# Tuning an antibody Fv against a YwqK family antitoxin

The starting design is an antibody Fv that sits across the strands and connecting loops of a YwqK family antitoxin from Candidatus Binatus sp.

Target: MKTVNGQDVKEGPFVIYHDDGSKMLQGEYHDGKQTGEWTRWYDNGQKASVDHYKDGVQDGEHTGWYTDGKIAAIGMYRDGKRDGVWKRWDPQGFKNWEETYKDDKKIS

Starting design: VH: QVQLVQSGAEVKKPGSSVKVSCKASGYSITKYRLHWVRQAPGQGLEWIGYIFLKADSTEYNQNFKDKATITADESTNTAYMELSSLRSEDTAFYFCARRDRRHDYWGQGTTVTVSS VL: DIQLTQSPSSLSASVGDRVTMSCKSSQSLLYSEFYQYSVAWYQQKPGKAPKLLIYWTDNLASGVPSRFSGSGSGTDFTLTISSLQPEDIATYYCHQYYGGWTFGGGTKLEIK

Computed backbone of the complex, before any changes:
Amino acid sequence: MKTVNGQDVKEGPFVIYHDDGSKMLQGEYHDGKQTGEWTRWYDNGQKASVDHYKDGVQDGEHTGWYTDGKIAAIGMYRDGKRDGVWKRWDPQGFKNWEETYKDDKKIS
Amino acid sequence: QVQLVQSGAEVKKPGSSVKVSCKASGYSITKYRLHWVRQAPGQGLEWIGYIFLKADSTEYNQNFKDKATITADESTNTAYMELSSLRSEDTAFYFCARRDRRHDYWGQGTTVTVSS
Amino acid sequence: DIQLTQSPSSLSASVGDRVTMSCKSSQSLLYSEFYQYSVAWYQQKPGKAPKLLIYWTDNLASGVPSRFSGSGSGTDFTLTISSLQPEDIATYYCHQYYGGWTFGGGTKLEIK
């Protein structure tokens, strides 16, 4: 936390935990805005997602996993919106497909 | 082996306060969130809030933000919930609880009765 | 705030019946960062504390008989008992536990 214009804003490392005390969400704030890499975990210790933020807005790669560690999604955010080719997998890994986005709208 | 033991029943007058304790054994209360839940007679479960000493944090259901205060004492491995400005609608069973992904542990419940 | 609405509020069935009950969330419980719902089901018998049955929508908690199962997605979730036993008389609560806790209003299950 730091004070900006008489208001307390989040600054630096940030962590939230599950009921069992394992990490749930971790990242950093700068001037009250999410910045850099943000990681979320299921309460079994497996990563659930990795996202990237620039000045509080999603910008960069998203990777998502199912609870057993199998990959669920990979894609890009640009200016807070899904952009480009997103690859998806079903929970068993038998099928995968692609979805193409522009400005958060699926176009194929 | 994990056990949560709560303080005994309380009978209180409207406008007073009550403090319920929840002593943990078999683990350190600093490691898990410890939740408080109430249940009015014949009614459903209502979440009050939690304390999590590892992160020095407390969270409350909005309906209880001005009613309940949750604290803990690591040296005695005991959590507390204080209710203020008691009304008859606060008559209920009060439980402490913790869980992990596959297990839950509940205290035996503490009856708080608010009557004139 | 997330609200959970259970239906029916009470249910009567015979031993051996397949029993289902529903839970509806006021908003989707699937977030883009999580590909799994933080939905649980609890069983509570009169005079006793609640007992966890199901976590992550469809996973059995430790020691729970396999006749219990959960399912659902988005806003709609179901608890099923495949063959009702006499000891299953209880009130069942759906529960959301992402961050703070929310409980549904409960479904009271009775034997005919």

Every structure and effect here comes from computing and comparing predicted interfaces, with nothing measured. H: and L: mark the binder's heavy and light chains, each numbered sequentially, and target residues have no prefix.

The heavy chain meets the target from Y17 to G21, where H:R33, H:H35 and H:R99 join L:W101 around D19. The light chain covers R40 to N44 and reaches over the strands bearing H62, Y66 and A72.

## H:F52R and L:E33D

What is the predicted effect of H:F52R with L:E33D on binding? Strongly negative, so the starting design remains the working design.

Originally H:F52 lies against Y17 and G21, while L:E33 rests on R40 and hydrogen-bonds through its backbone to S49. The variant cannot be placed reliably. Losing the ring or shortening the acid could each hurt, and the pair does not separate them.

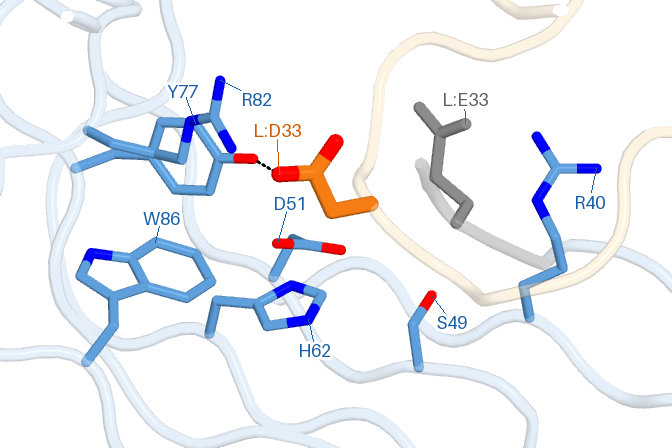
L:E33D is shown near R40, S49 and H62, with the old side chain gray, the new one orange and target residues blue. In every panel, a dashed line is a polar contact in that particular model; some don't hold up in repeat predictions, and the text doesn't count them.

## L:W56R

Does L:W56R cost us anything in predicted binding? Yes, a great deal, and the tryptophan stays.

L:W56 covers Y42, D43, N44 and T67 and hydrogen-bonds to D43. Arginine might seem a natural partner for that aspartate, but no dependable pose emerges. Charge probably cannot replace the broad indole surface.

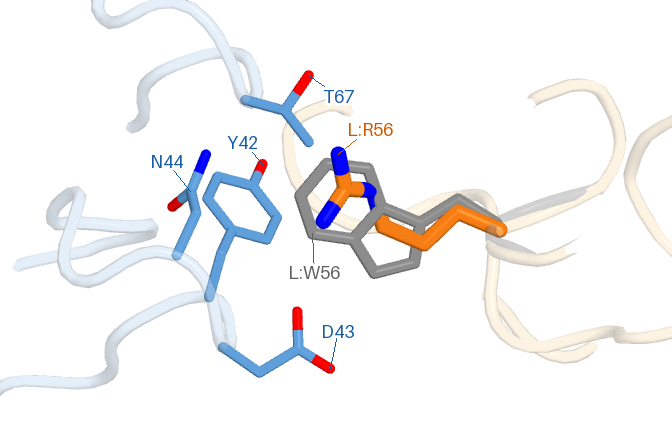
L:W56R is laid onto the earlier pose beside Y42, D43, N44 and T67.

## L:Y35V

Is the L:Y35V variant predicted to bind more strongly or more weakly than the working design? More weakly, so it is dropped.

The tyrosine lies across G64, Y66 and A72, hydrogen-bonding to H62 and, through its backbone, to Y42. The variant's placement is uncertain, but a short, branched valine presumably cannot span this surface.

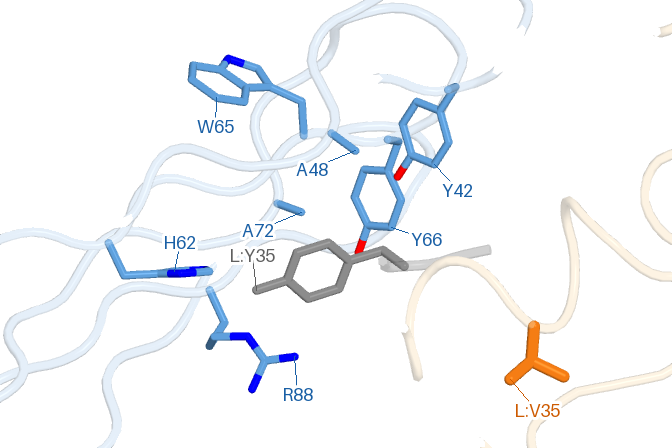
L:Y35V is laid onto the earlier pose near Y42, H62, Y66 and A72.

## L:S32D and L:S38Y

How do L:S32D and L:S38Y affect modelled binding? Positively, and both enter the working design.

L:S32 only grazes H62, and L:S38 has no lasting contact. Afterward, L:D32 meets Y42 and L:Y38 reaches H18 and D43. Larger side chains plausibly fill space the serines leave open, though neither substitution can take the credit alone.

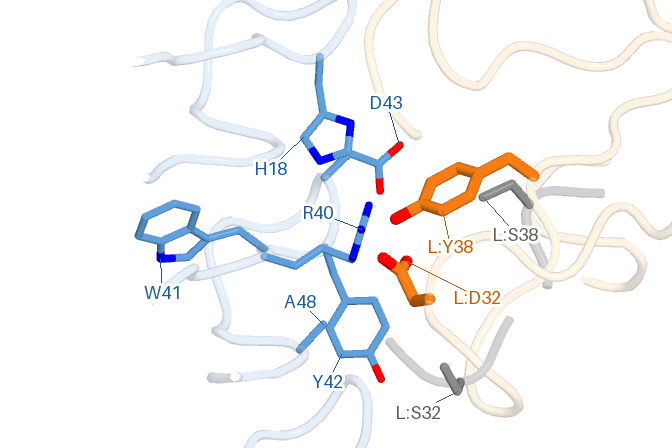
L:S38Y and L:S32D are shown with H18, R40, Y42 and D43.

## H:Y32N and H:H35T

Is there a predicted binding cost to H:Y32N with H:H35T? No, binding roughly holds, and the working design is unchanged.

H:N32 keeps the tyrosine's contact with D20 and adds a hydrogen bond to its backbone, while H:T35 gives up the histidine's bond to D19. Elsewhere, L:Y38 gains a bond to the D43 backbone and H:K54 loses its bond to G21. Gains and losses may simply cancel.

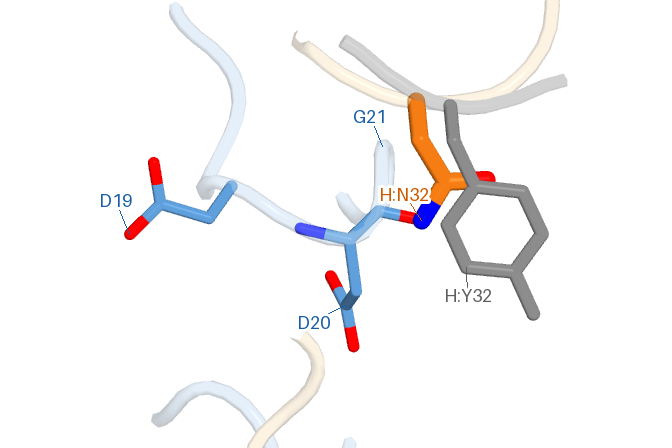
H:Y32N is shown beside D19, D20 and G21.

## H:R33D and H:F52K

Should we expect a stronger or weaker binder from H:R33D with H:F52K? Much weaker, and neither is kept.

H:R33 forms a salt bridge and a backbone hydrogen bond with D19, touches H18 and bonds to the Y17 backbone. Aspartate would put like charges together, while lysine removes the H:F52 ring from Y17 and G21. With no trustworthy pose for the variant, both remain suspects.

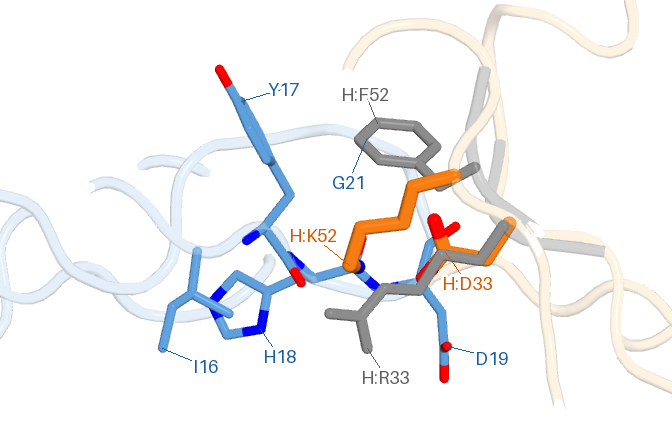
H:R33D and H:F52K are laid onto the earlier pose near Y17, H18, D19 and G21.

## H:K31N

What is the computed effect of H:K31N on binding? Neutral, so the lysine stays.

Both side chains merely brush D20 and G21, which suggests that the positive charge contributes little here. A new salt bridge from L:E33 to R40 brings no clear net benefit.

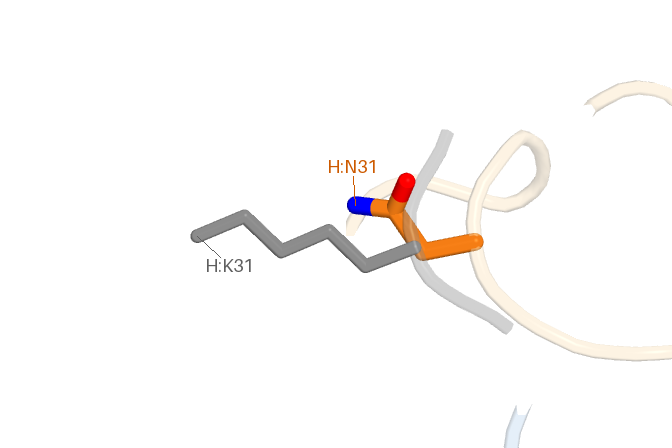
H:K31N is shown with no target residue close enough to draw.

## L:Y98L

Do we give up any predicted binding with L:Y98L? No, we gain, and the leucine is carried forward.

Tyrosine touches M24 and hydrogen-bonds to R40, whereas leucine keeps only the M24 contact. Meanwhile L:F34 settles against A48, and L:Y35 against H62 and A73. A compact hydrophobic side chain suits methionine and may let the neighboring loop seat better, outweighing the lost bond.

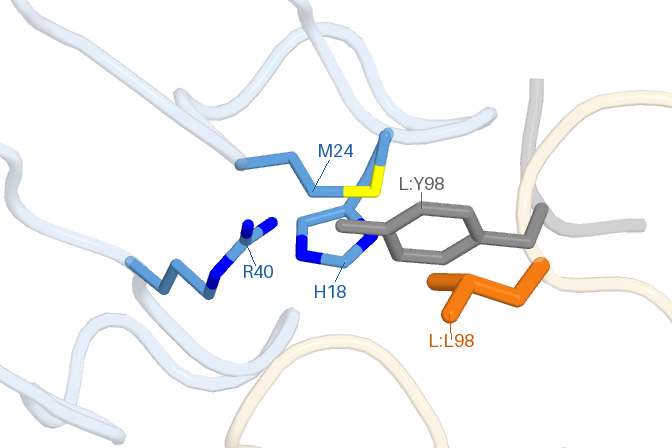
L:Y98L is shown with H18, M24 and R40.

## H:Y32F and L:W101M

Is the variant with H:Y32F and L:W101M modelled as a stronger or weaker binder? Far weaker, so both are set aside.

H:F32 lies against D20 as the tyrosine does. L:M101, however, loses the tryptophan's hydrogen bond and packing with D19, and H:R33 slips from H18. That makes the tryptophan the likelier loss, although the pair cannot prove it.

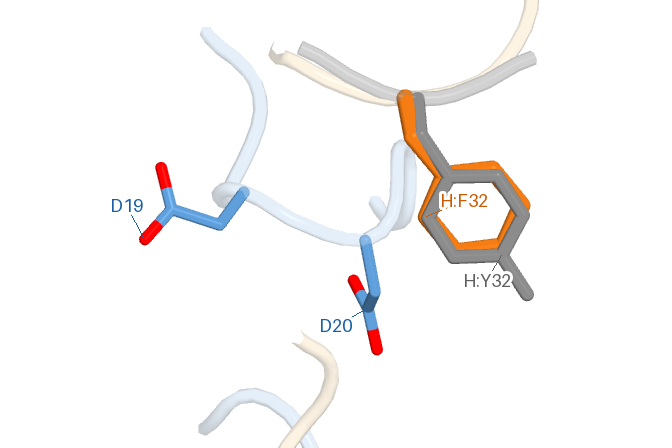
H:Y32F is shown beside D19 and D20.

## L:Y35M

What effect is L:Y35M expected to have on binding? A strongly negative one, and the tyrosine stays.

By now L:Y35 spreads over H62, G64, W65, Y66, A72 and A73. Methionine only skims Y42 and A72, and the hydrogen bonds to H62 and Y42 disappear. Together with the valine variant, this suggests that hydrophobicity alone cannot stand in for a flat ring with a polar tip.

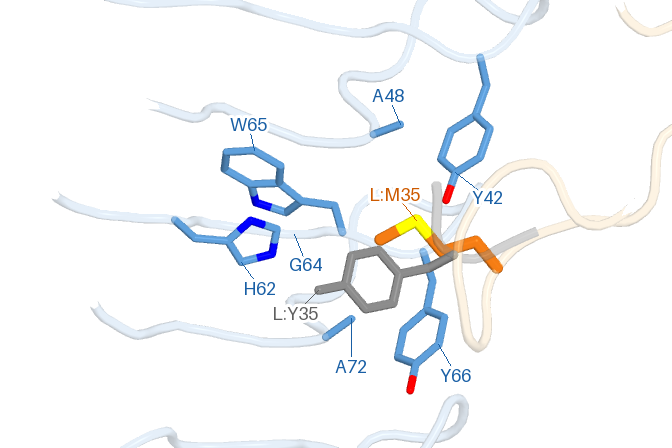
L:Y35M is shown among Y42, H62, G64, Y66 and A72.

## H:Y32R and L:Y97L

Does H:Y32R with L:Y97L cost us predicted binding? Yes, much is lost, and neither is retained.

H:R32 keeps the D20 contact and adds a bond to its backbone. L:Y97 grazes D19 and D43, and leucine only D19. Despite these modest local changes, the whole pose shifts: H:R101 gains a salt bridge with D43, but L:F34 leaves R40 and L:E33 loses its bond to S49. The tyrosine may support the surrounding loops, though either substitution could cause the shift.

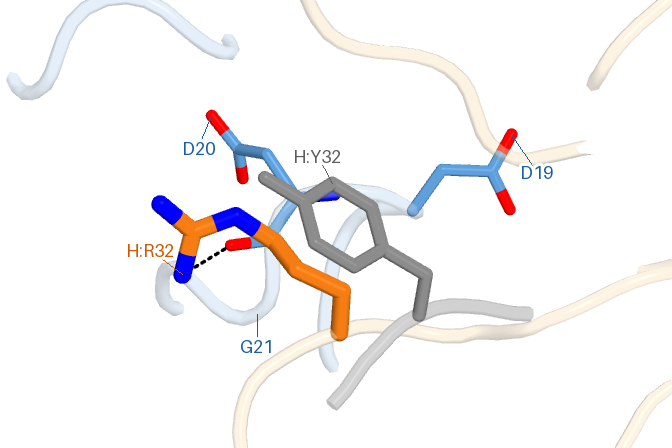
H:Y32R is shown near D19, D20 and G21.

## H:D100P

Does H:D100P make a stronger or weaker binder in the prediction? A much weaker one, so the aspartate stays.

H:D100 hardly meets D20, and the variant has no reliable placement, so contacts do not explain the result. Proline restricts the backbone and may distort the loop carrying H:R99 and H:R101.

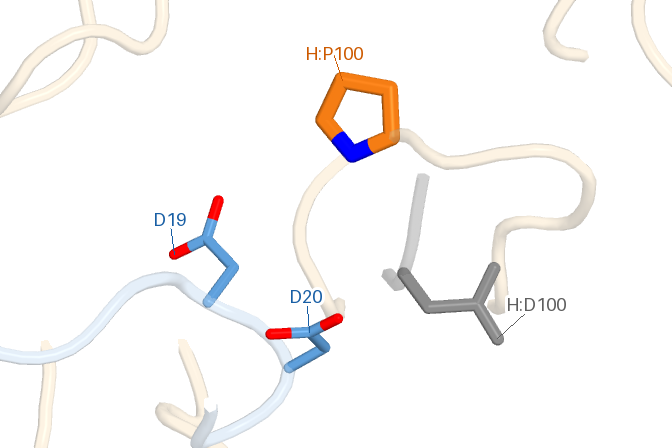
H:D100P is laid onto the earlier pose beside D19 and D20.

## L:D32E

What is the modelled effect of L:D32E on binding? Neutral, and we keep the aspartate.

In the current working design L:D32 just brushes R40, while glutamate lightly touches H62 and Y77. The charge is the same, and the extra length apparently finds no firm partner.

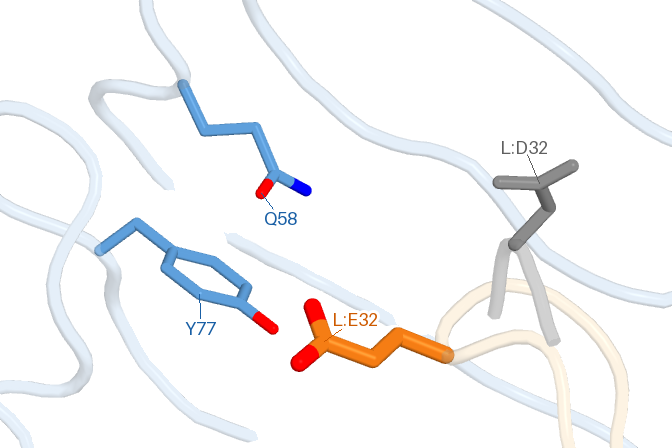
L:D32E is shown near Q58 and Y77, with the old binder laid onto the new pose.

## H:Y32W

Does H:Y32W sacrifice any computed binding? No, it holds about level, and the working design keeps tyrosine.

Either ring rests on D20, and the larger one reaches no further target residue. Along with the asparagine variant, this suggests a fairly tolerant position.

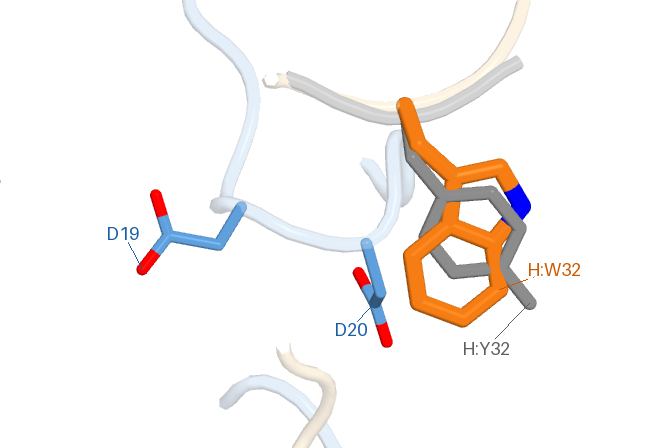
H:Y32W is shown beside D19 and D20.

## L:Y31D

Is the L:Y31D variant a stronger or weaker predicted binder than the working design? Stronger, and it takes over.

Neither side chain makes steady contact with the target. The gain appears next door, where L:D32 now forms salt bridges with R82 and R88, although L:W101 loses its packing against D19. The substitution may reposition the loop or make its charge a better match for those arginines.

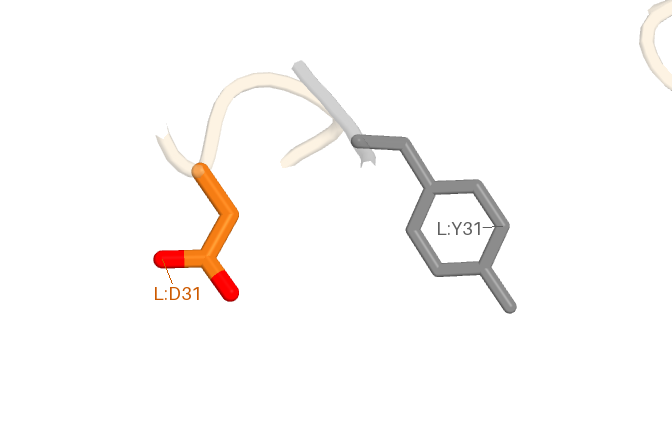
L:Y31D is shown with the old binder laid onto the new pose and no target residue close enough to draw.

## L:Y38L

How does L:Y38L affect predicted binding? Very negatively, so the tyrosine remains.

L:Y38 nestles against H18, Y42 and D43, hydrogen-bonding to both the side chain and backbone of D43. Leucine scarcely reaches H18, and its side chain cannot form such bonds. Tyrosine's length and hydroxyl probably both matter.

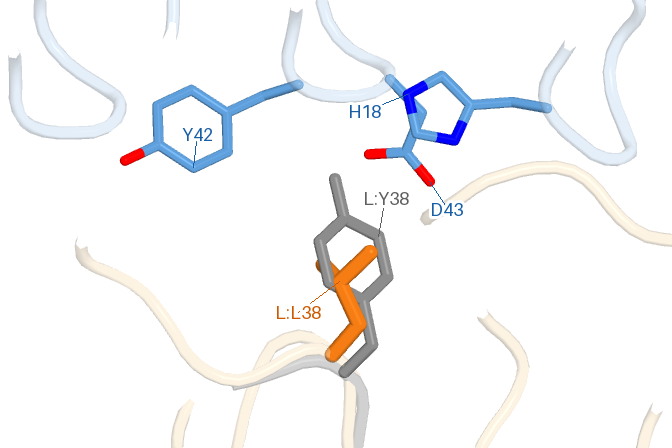
L:Y38L is shown with H18, Y42 and D43.

## What this target wants from a binder

The best design carries L:Y31D, L:S32D, L:S38Y and L:Y98L. It is predicted to bind far better than the start, with a confidently modelled interface.

Final design: VH: QVQLVQSGAEVKKPGSSVKVSCKASGYSITKYRLHWVRQAPGQGLEWIGYIFLKADSTEYNQNFKDKATITADESTNTAYMELSSLRSEDTAFYFCARRDRRHDYWGQGTTVTVSS VL: DIQLTQSPSSLSASVGDRVTMSCKSSQSLLDDEFYQYYVAWYQQKPGKAPKLLIYWTDNLASGVPSRFSGSGSGTDFTLTISSLQPEDIATYYCHQYLGGWTFGGGTKLEIK

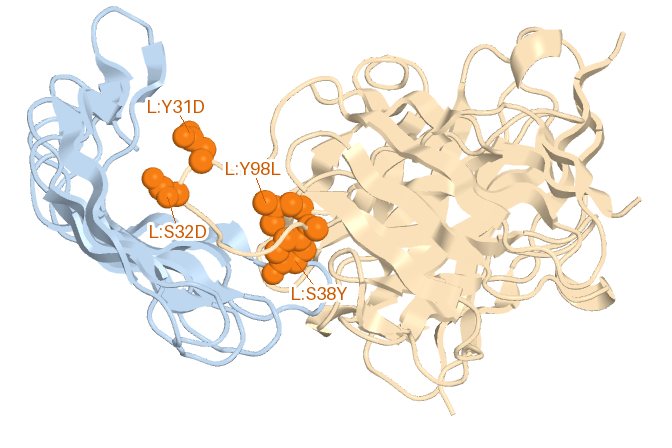
The final complex shows the target in pale blue and the binder in pale orange, with side chains that differ from the start as orange spheres.

Around the target's acidic D19, the predictions favor keeping the positive H:R33 and the hydrogen-bonding L:W101, with the aromatic H:F52 against Y17, though this evidence comes from paired substitutions. Single substitutions make a firmer case for aromatics that also donate hydrogen bonds: L:Y35 across the strands near H62, and L:Y38 and L:W56 around D43.

They also favor a compact hydrophobic L:L98 against M24, and acidic L:D31 and L:D32, the latter pairing with R82 and R88. H:K31 and H:Y32 tolerate some change without predicted gain. The predictions argue against trading the key aromatics for aliphatic or charged side chains, placing an acid opposite D19, or putting proline in place of H:D100.